The target is a bacterial heavy metal transport/detoxification protein.

Target sequence: MKFSVPEMSCGHCVATIEKAVKSVDPDAEIACDLASKTVEINSGSSASDMNVAIKEAGYDSSLLETA

Starting binder sequence: SRIRRLEEIIRILDERIREAERELEERRESEEELYRKFQEKREEIREELYRLAEEFGAVLYLDVPPESAFEVLEMFKQHRRVFKRALERERAAQ

In silico complex, binder last:
């Protein structure tokens, strides 16, 4: 699954989003791209749960494509 | 009131953000001086941040340490966004 996160602007934002995703699924694999403002997640948890987690961390997000 | 308390902390965070952005742009002080100054500004409101976060169920991620003055600025923005979401929930509940 892949999300657009336009407010993700630095390494601290990346670390915060990673913690939020790990709070949903500690085994999630996460790849953040600051250039494209995207977060790719490989997890058994739903895209909806991950979207909510990123938003609750303070970052607007929208689902781009499910894997 | 709950709404006024959220509005006030957001106003303070907005001020901290504008000040930090201006100082980073002006480049009058060293990176170390700005980092210390921005962290001191955050410490001034730390207890209010904790209290509001706990009351409104917001997570500030204070255990993710910033590594530069720019990252402290980004922390202020994250705090503002989280409290803005809390404010929107409180207004919708009315």
């Amino acid at each position: 699954m892949k999300f657009s996160v336009p407010e993700m602007s630095c390494g601290h934002c990346v670390a915060t989003i990673e913690k939020a995703v790990k709070s949903v699924d500690p085994d999630a694999e996460i790849a953040c791209d600051l250039a494209s403002k995207t977060v790719e997640i490989n997890s058994g948890s739903s895209a909806s749960d991950m979207n909510v987690a990123i938003k609750e961390a303070g970052y607007d997000s929208s689902l781009l494509e499910t894997a | 009131s709950r709404i006024r308390r959220l509005e006030e902390i957001i106003r303070i965070l907005d001020e901290r953000i504008r000040e930090a952005e201006r100082e980073l742009e002006e480049r009058r002080e060293s990176e170390e001086e700005l980092y210390r100054k921005f962290q001191e500004k955050r410490e001034e409101i730390r207890e209010e941040l904790y209290r509001l976060a706990e009351e409104f169920g917001a997570v500030l991620y204070l255990d993710v340490p910033p590594e530069s003055a720019f990252e402290v600025l980004e922390m202020f923005k994250q705090h503002r966004r989280v409290f803005k979401r809390a404010l929107e929930r409180e207004r919708a509940a009315q």

All structures and effects on binding described here are computed predictions, not measurements.

In the first step, adding V64Y/R89Y to the binder should make binding far weaker. Binder V64, in a loop, lies against target H12 and K19 and makes a backbone hydrogen bond to H12, while R89, on helix 3, forms a salt bridge with target E56. The variant cannot be placed reliably on the target. Tyrosine may crowd the valine's site, and it cannot supply the arginine's charge, but the two effects are inseparable here. The starting design remains the current lead.

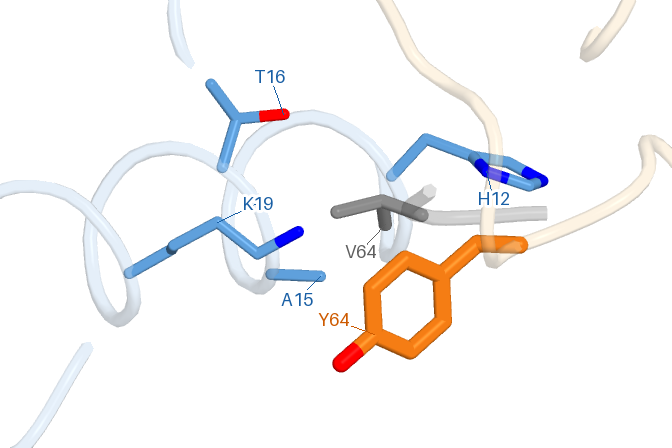
V64Y beside target H12, A15, T16 and K19, with the old side chain in gray, the new one in orange and target residues in blue. Throughout, dashed lines are the polar contacts of just the one model drawn; the text follows the consensus of the predictions, so the two can differ.

Next comes V64S/R85Y, which is predicted to hurt binding badly. Serine offers little of the nonpolar surface that valine presents to target H12 and K19. Binder R85, on helix 3, rests on target K55, hydrogen bonds to its backbone and pairs with E56, a combination tyrosine is unlikely to reproduce. Again no dependable complex emerges, and either replacement could be responsible.

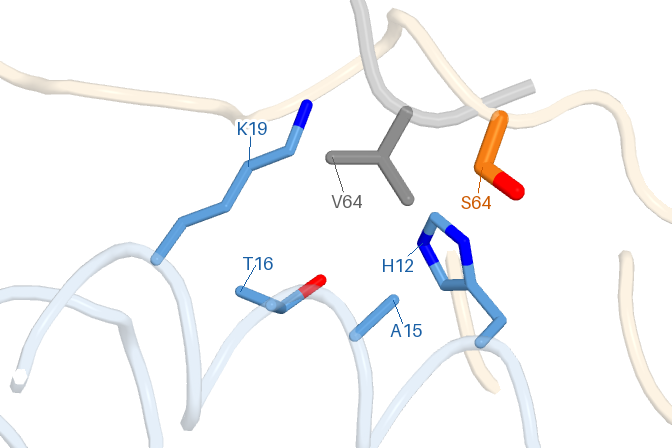
V64S with target H12, A15, T16 and K19.

The binder with E32R should bind about as avidly as the current lead. Position 32 is on helix 2 and makes no lasting contact with the target with either charge, which probably explains the indifference. The replacement is not kept.

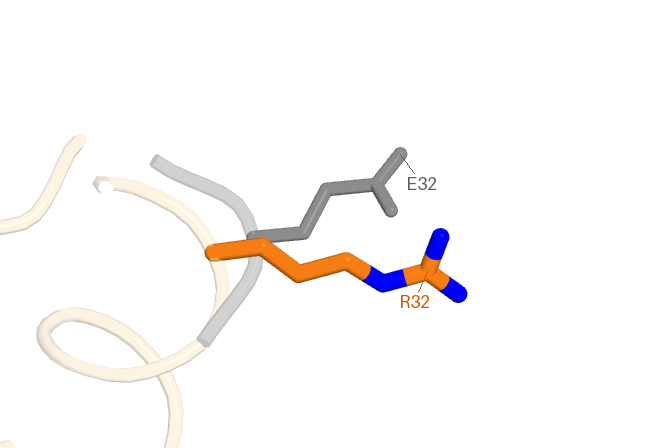
E32R, with no target residue near enough to draw.

In the model, E71K/V82A leaves the binder much worse at binding, with no trustworthy arrangement of the two chains. Both positions are on helix 3. E71 sits against target H12 and hydrogen bonds to its backbone, whereas V82 only grazes target E56, A57 and G58. A carboxylate can accept a hydrogen bond from a backbone amide and lysine cannot, so I suspect E71K, though it is not tested alone.

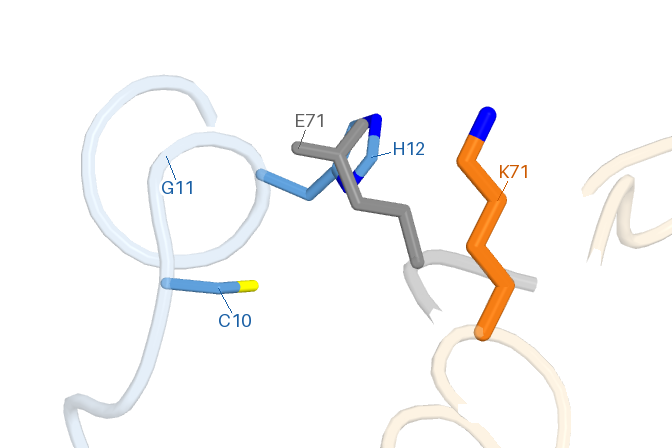
E71K with target C10, G11 and H12.

Adding V59K/F70Y should tighten binding. In the binder's loop, V59 has no steady partner, and the longer lysine just reaches target S23 and E56. On helix 3, Y70 lies against target C10 as the phenylalanine did. A positive charge near E56 could help, as could a more polar ring at the edge of the interface, but the contacts change too little to say. This variant becomes the current lead.

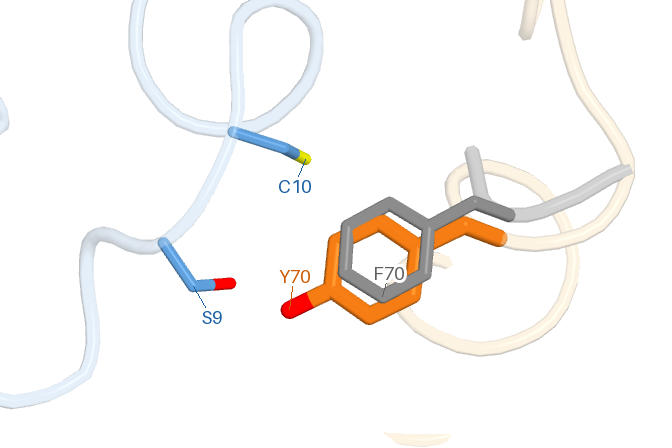
F70Y with target S9 and C10.

The modelled effect of E71K/R85E is a severe loss of binding, and the complex is too uncertain to read contacts from. In the current lead, binder E71 touches target C10 and H12 and retains its backbone hydrogen bond, while R85 now only leans on target K55. Lysine would forfeit that hydrogen bond, and glutamate at 85 would bring negative charge near target E56. Both pairs containing E71K fare poorly, which strengthens the suspicion without settling it.

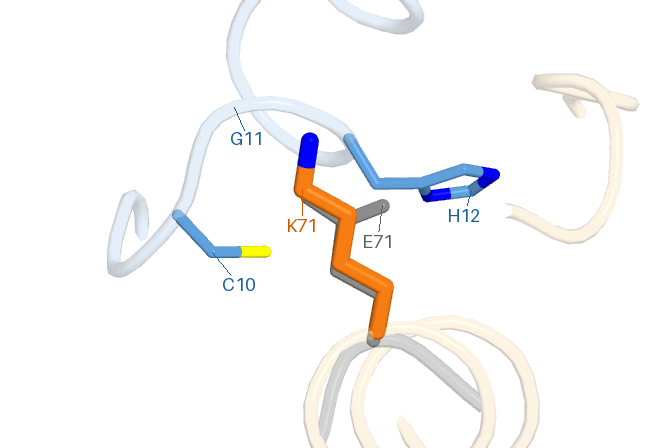
E71K with target C10, G11 and H12, the variant overlaid on the earlier design's pose.

With Y50E, the binder is expected to hold the target more avidly than the current lead does. Neither tyrosine nor glutamate at this helix 2 position makes a persistent contact with the target, so the interface does not explain the gain. An indirect effect on the binder's fold or charge is possible. Y50E is carried forward.

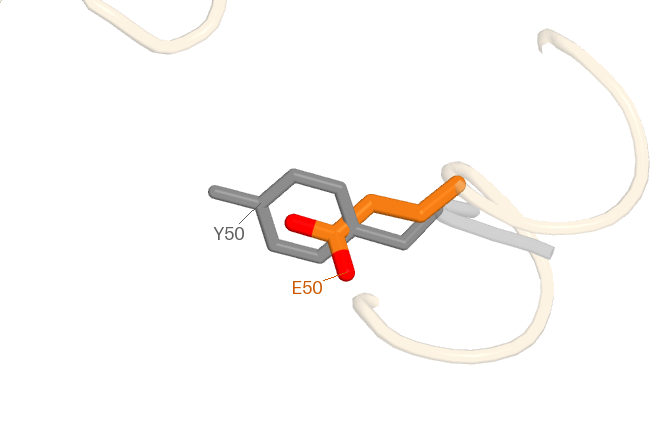
Y50E, with no target residue within drawing range.

In the model, L49M leaves binding about where it was. It exchanges one hydrophobic side chain for another of similar size on helix 2, and neither engages the target. Leucine stays.

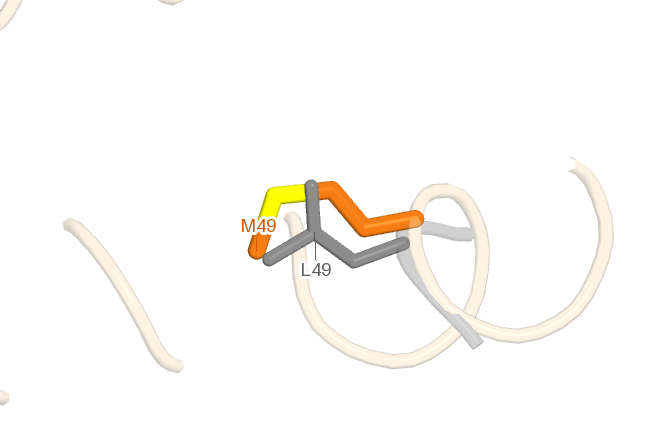
L49M, shown without any nearby target residue.

Adding R27G/R42H should strengthen binding. Neither binder site, 27 in a loop or 42 on helix 2, has a steady target contact before or after. Elsewhere, however, binder D63 now nestles against target K19, and P66 against H12. Removing the two arginines may let that binding loop settle differently, though the mechanism and each replacement's share are unclear. Both join the current lead.

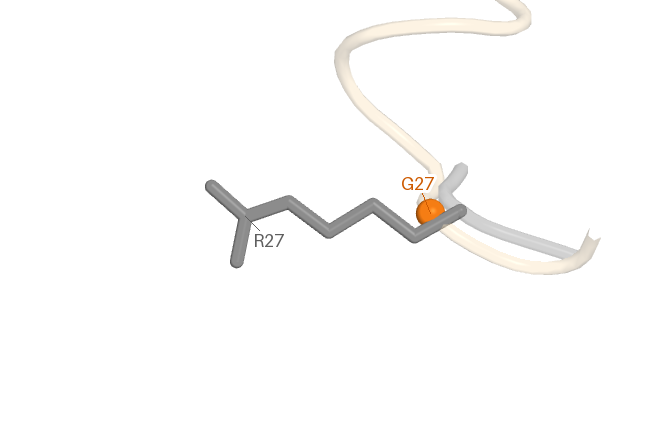
R27G, with no target residue close enough to show.

The next step, R81E, is computed to damage binding heavily. From helix 3, binder R81 lies across target E7, G58 and Y59, forming a salt bridge with E7 and a hydrogen bond to the G58 backbone. Glutamate keeps only a touch on G58, and a new hydrogen bond from binder Y70 to target S9 does not compensate. The site seems to need a long, positively charged donor, and glutamate may also repel E7. Arginine is retained.

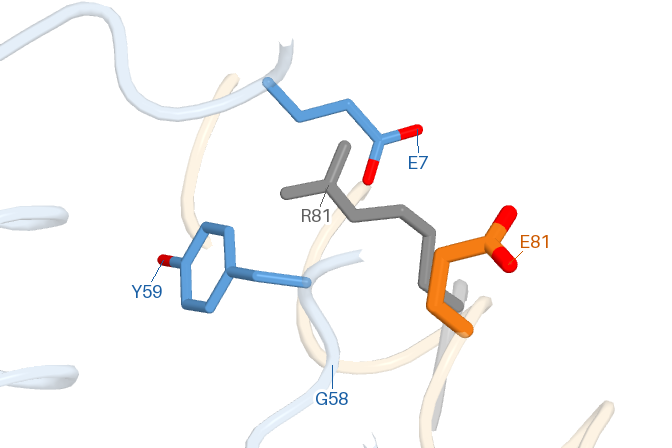
R81E with target E7, G58 and Y59.

The binder with R28E/Q39M should bind much as the current lead does. Position 28, in a loop, and position 39, on helix 2, stay clear of the target in both versions, consistent with the neutral result. Neither replacement is adopted.

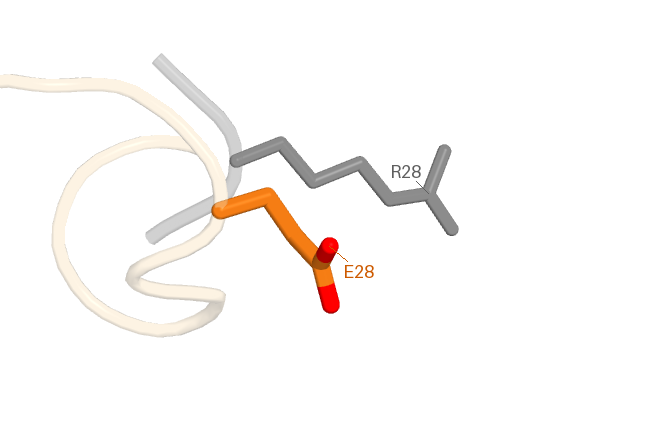
R28E, with no target residue in drawing range.

In the model, D63E makes the binder no better or worse at binding. The loop aspartate both touches target K19 and forms a salt bridge with it, while the longer glutamate keeps the touch but loses the bridge. That precise pairing apparently matters little, at least while an acidic side chain remains nearby. The current lead keeps D63.

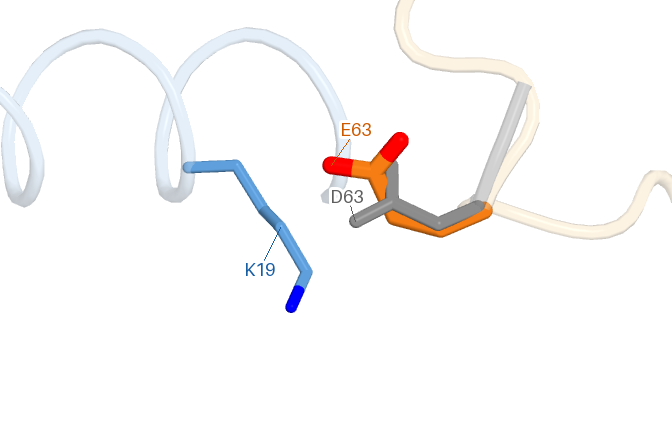
D63E with target K19.

Adding E74Y should weaken binding. Binder E74, on helix 3, hydrogen bonds to target S9 and rests on C10. Tyrosine spreads over S9, C10 and C13 but gives up the hydrogen bond. I infer that this polar patch is better served by a well-placed carboxylate than by broader aromatic contact, and glutamate stays.

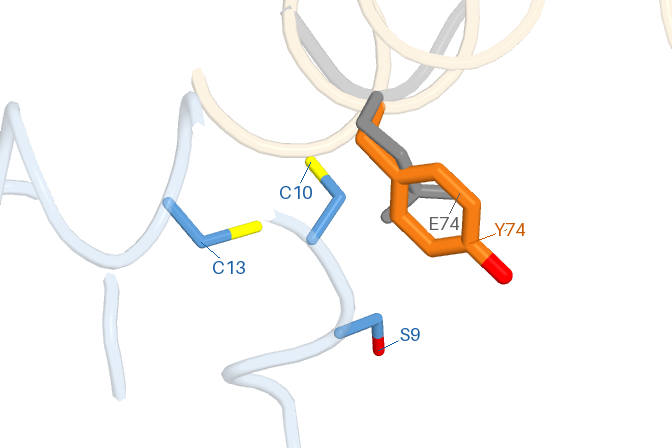
E74Y with target S9, C10 and C13.

For D63N/R81A, the prediction is a steep drop in binding. Binder N63 still touches target K19, without a salt bridge. A81 reaches only target G58, losing E7, Y59 and the backbone hydrogen bond, while binder Y70 again finds target S9. Since R81E alone is so costly and D63E sheds the K19 bridge harmlessly, losing the arginine is the likelier cause, although neutralizing position 63 may contribute. The pair is dropped.

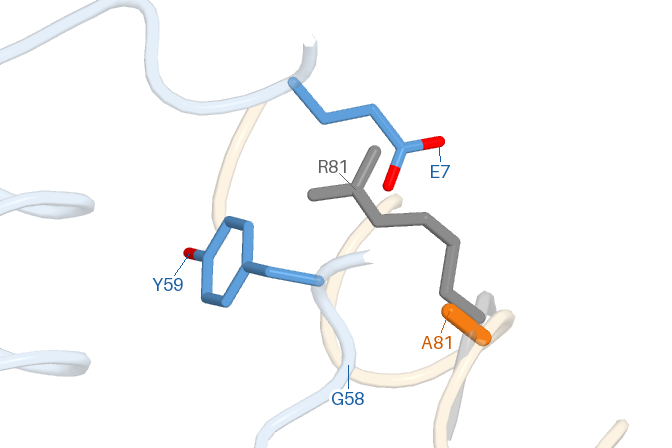
R81A with target E7, G58 and Y59.

The binder with Q78W should bind far less avidly than the current lead. Q78, on helix 3, hydrogen bonds to the backbone of target A57 and sits against target Y59. With tryptophan, the model finds no convincing way to seat the binder. The rigid indole is probably too bulky here and poorly shaped to make the amide's hydrogen bond, so glutamine remains.

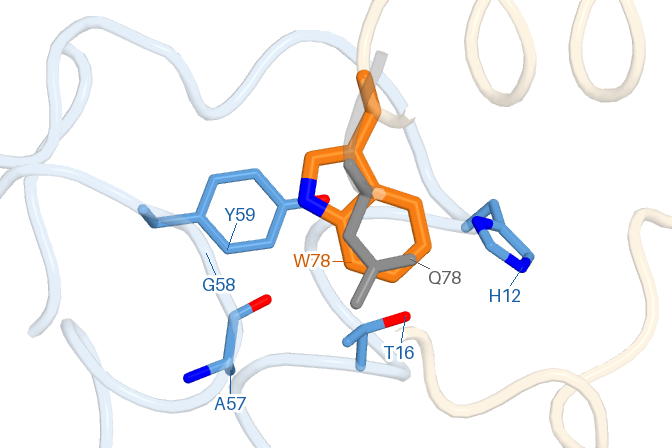
Q78W with target H12, T16, A57, G58 and Y59.

In the model, P66K/R85M leaves the binder substantially worse at binding. Locally little is lost: binder K66 still touches target H12, and M85 contacts target E56 as well as K55. Binder E74 even gains target C13. But the loop gives way, with Y61 losing target A20 and V64 its backbone hydrogen bond to H12. Proline may hold that loop in shape, and removing the charge at 85 may also matter. Neither replacement is kept.

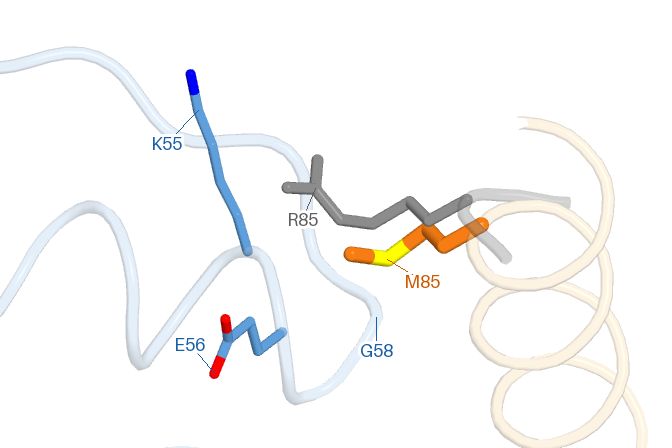
R85M with target K55, E56 and G58.

Adding K37R should make no appreciable difference to binding. This helix 2 replacement preserves the positive charge, and neither side chain has a lasting target partner. The current lead is unchanged.

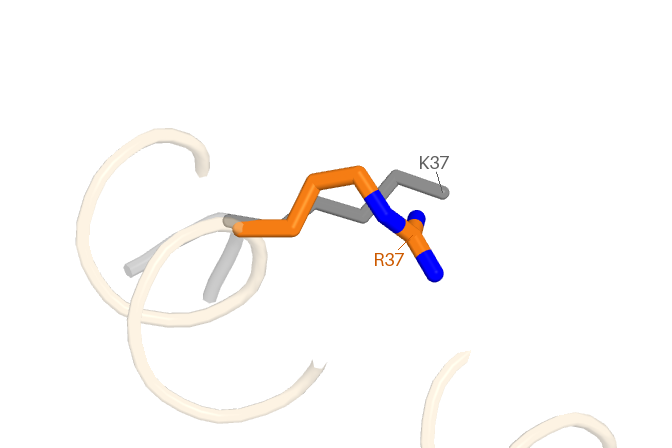
K37R, with no target residue close enough to draw.

The best design overall carries R27G/R42H/Y50E/V59K/F70Y. It is predicted to bind far better than the starting binder, with a confidently modelled interface.

Final binder sequence: SRIRRLEEIIRILDERIREAERELEEGRESEEELYRKFQEKHEEIREELERLAEEFGAKLYLDVPPESAYEVLEMFKQHRRVFKRALERERAAQ

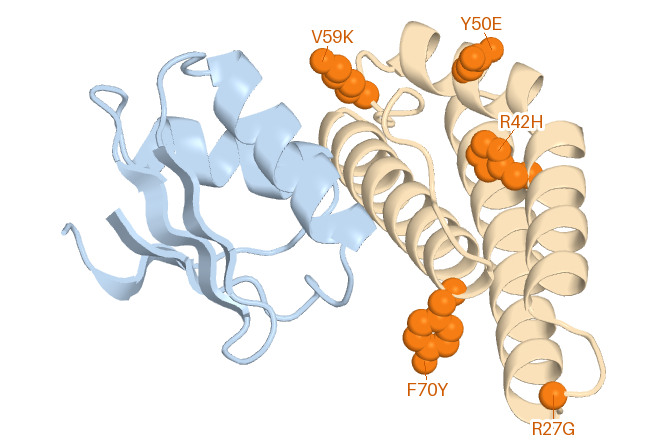
The final complex, with the target in pale blue, the binder in pale orange and side chains that differ from the start as orange spheres.

The predictions favor a binder that meets this target with precise polar contacts from helix 3 and a snug neighboring loop. The firmest preferences, each from a single replacement, are arginine at 81 for target E7 and the G58 backbone, a slender amide at 78 for the A57 backbone, and a carboxylate at 74 for S9. Paired replacements suggest, less firmly, keeping E71 at the backbone of target H12, compact V64 and P66 against H12, and R85 and R89 near target K55 and E56. Binder Y61, covering target T16, K19, A20 and A57, and M75, against H12, also belong to the interface but are untested, while position 63 accepts either acid. The changes to avoid are charge reversals at the helix 3 contacts and aromatic bulk in place of a hydrogen-bonding side chain. The predicted gains come from the rim and from outside the interface, with the central side chains left intact.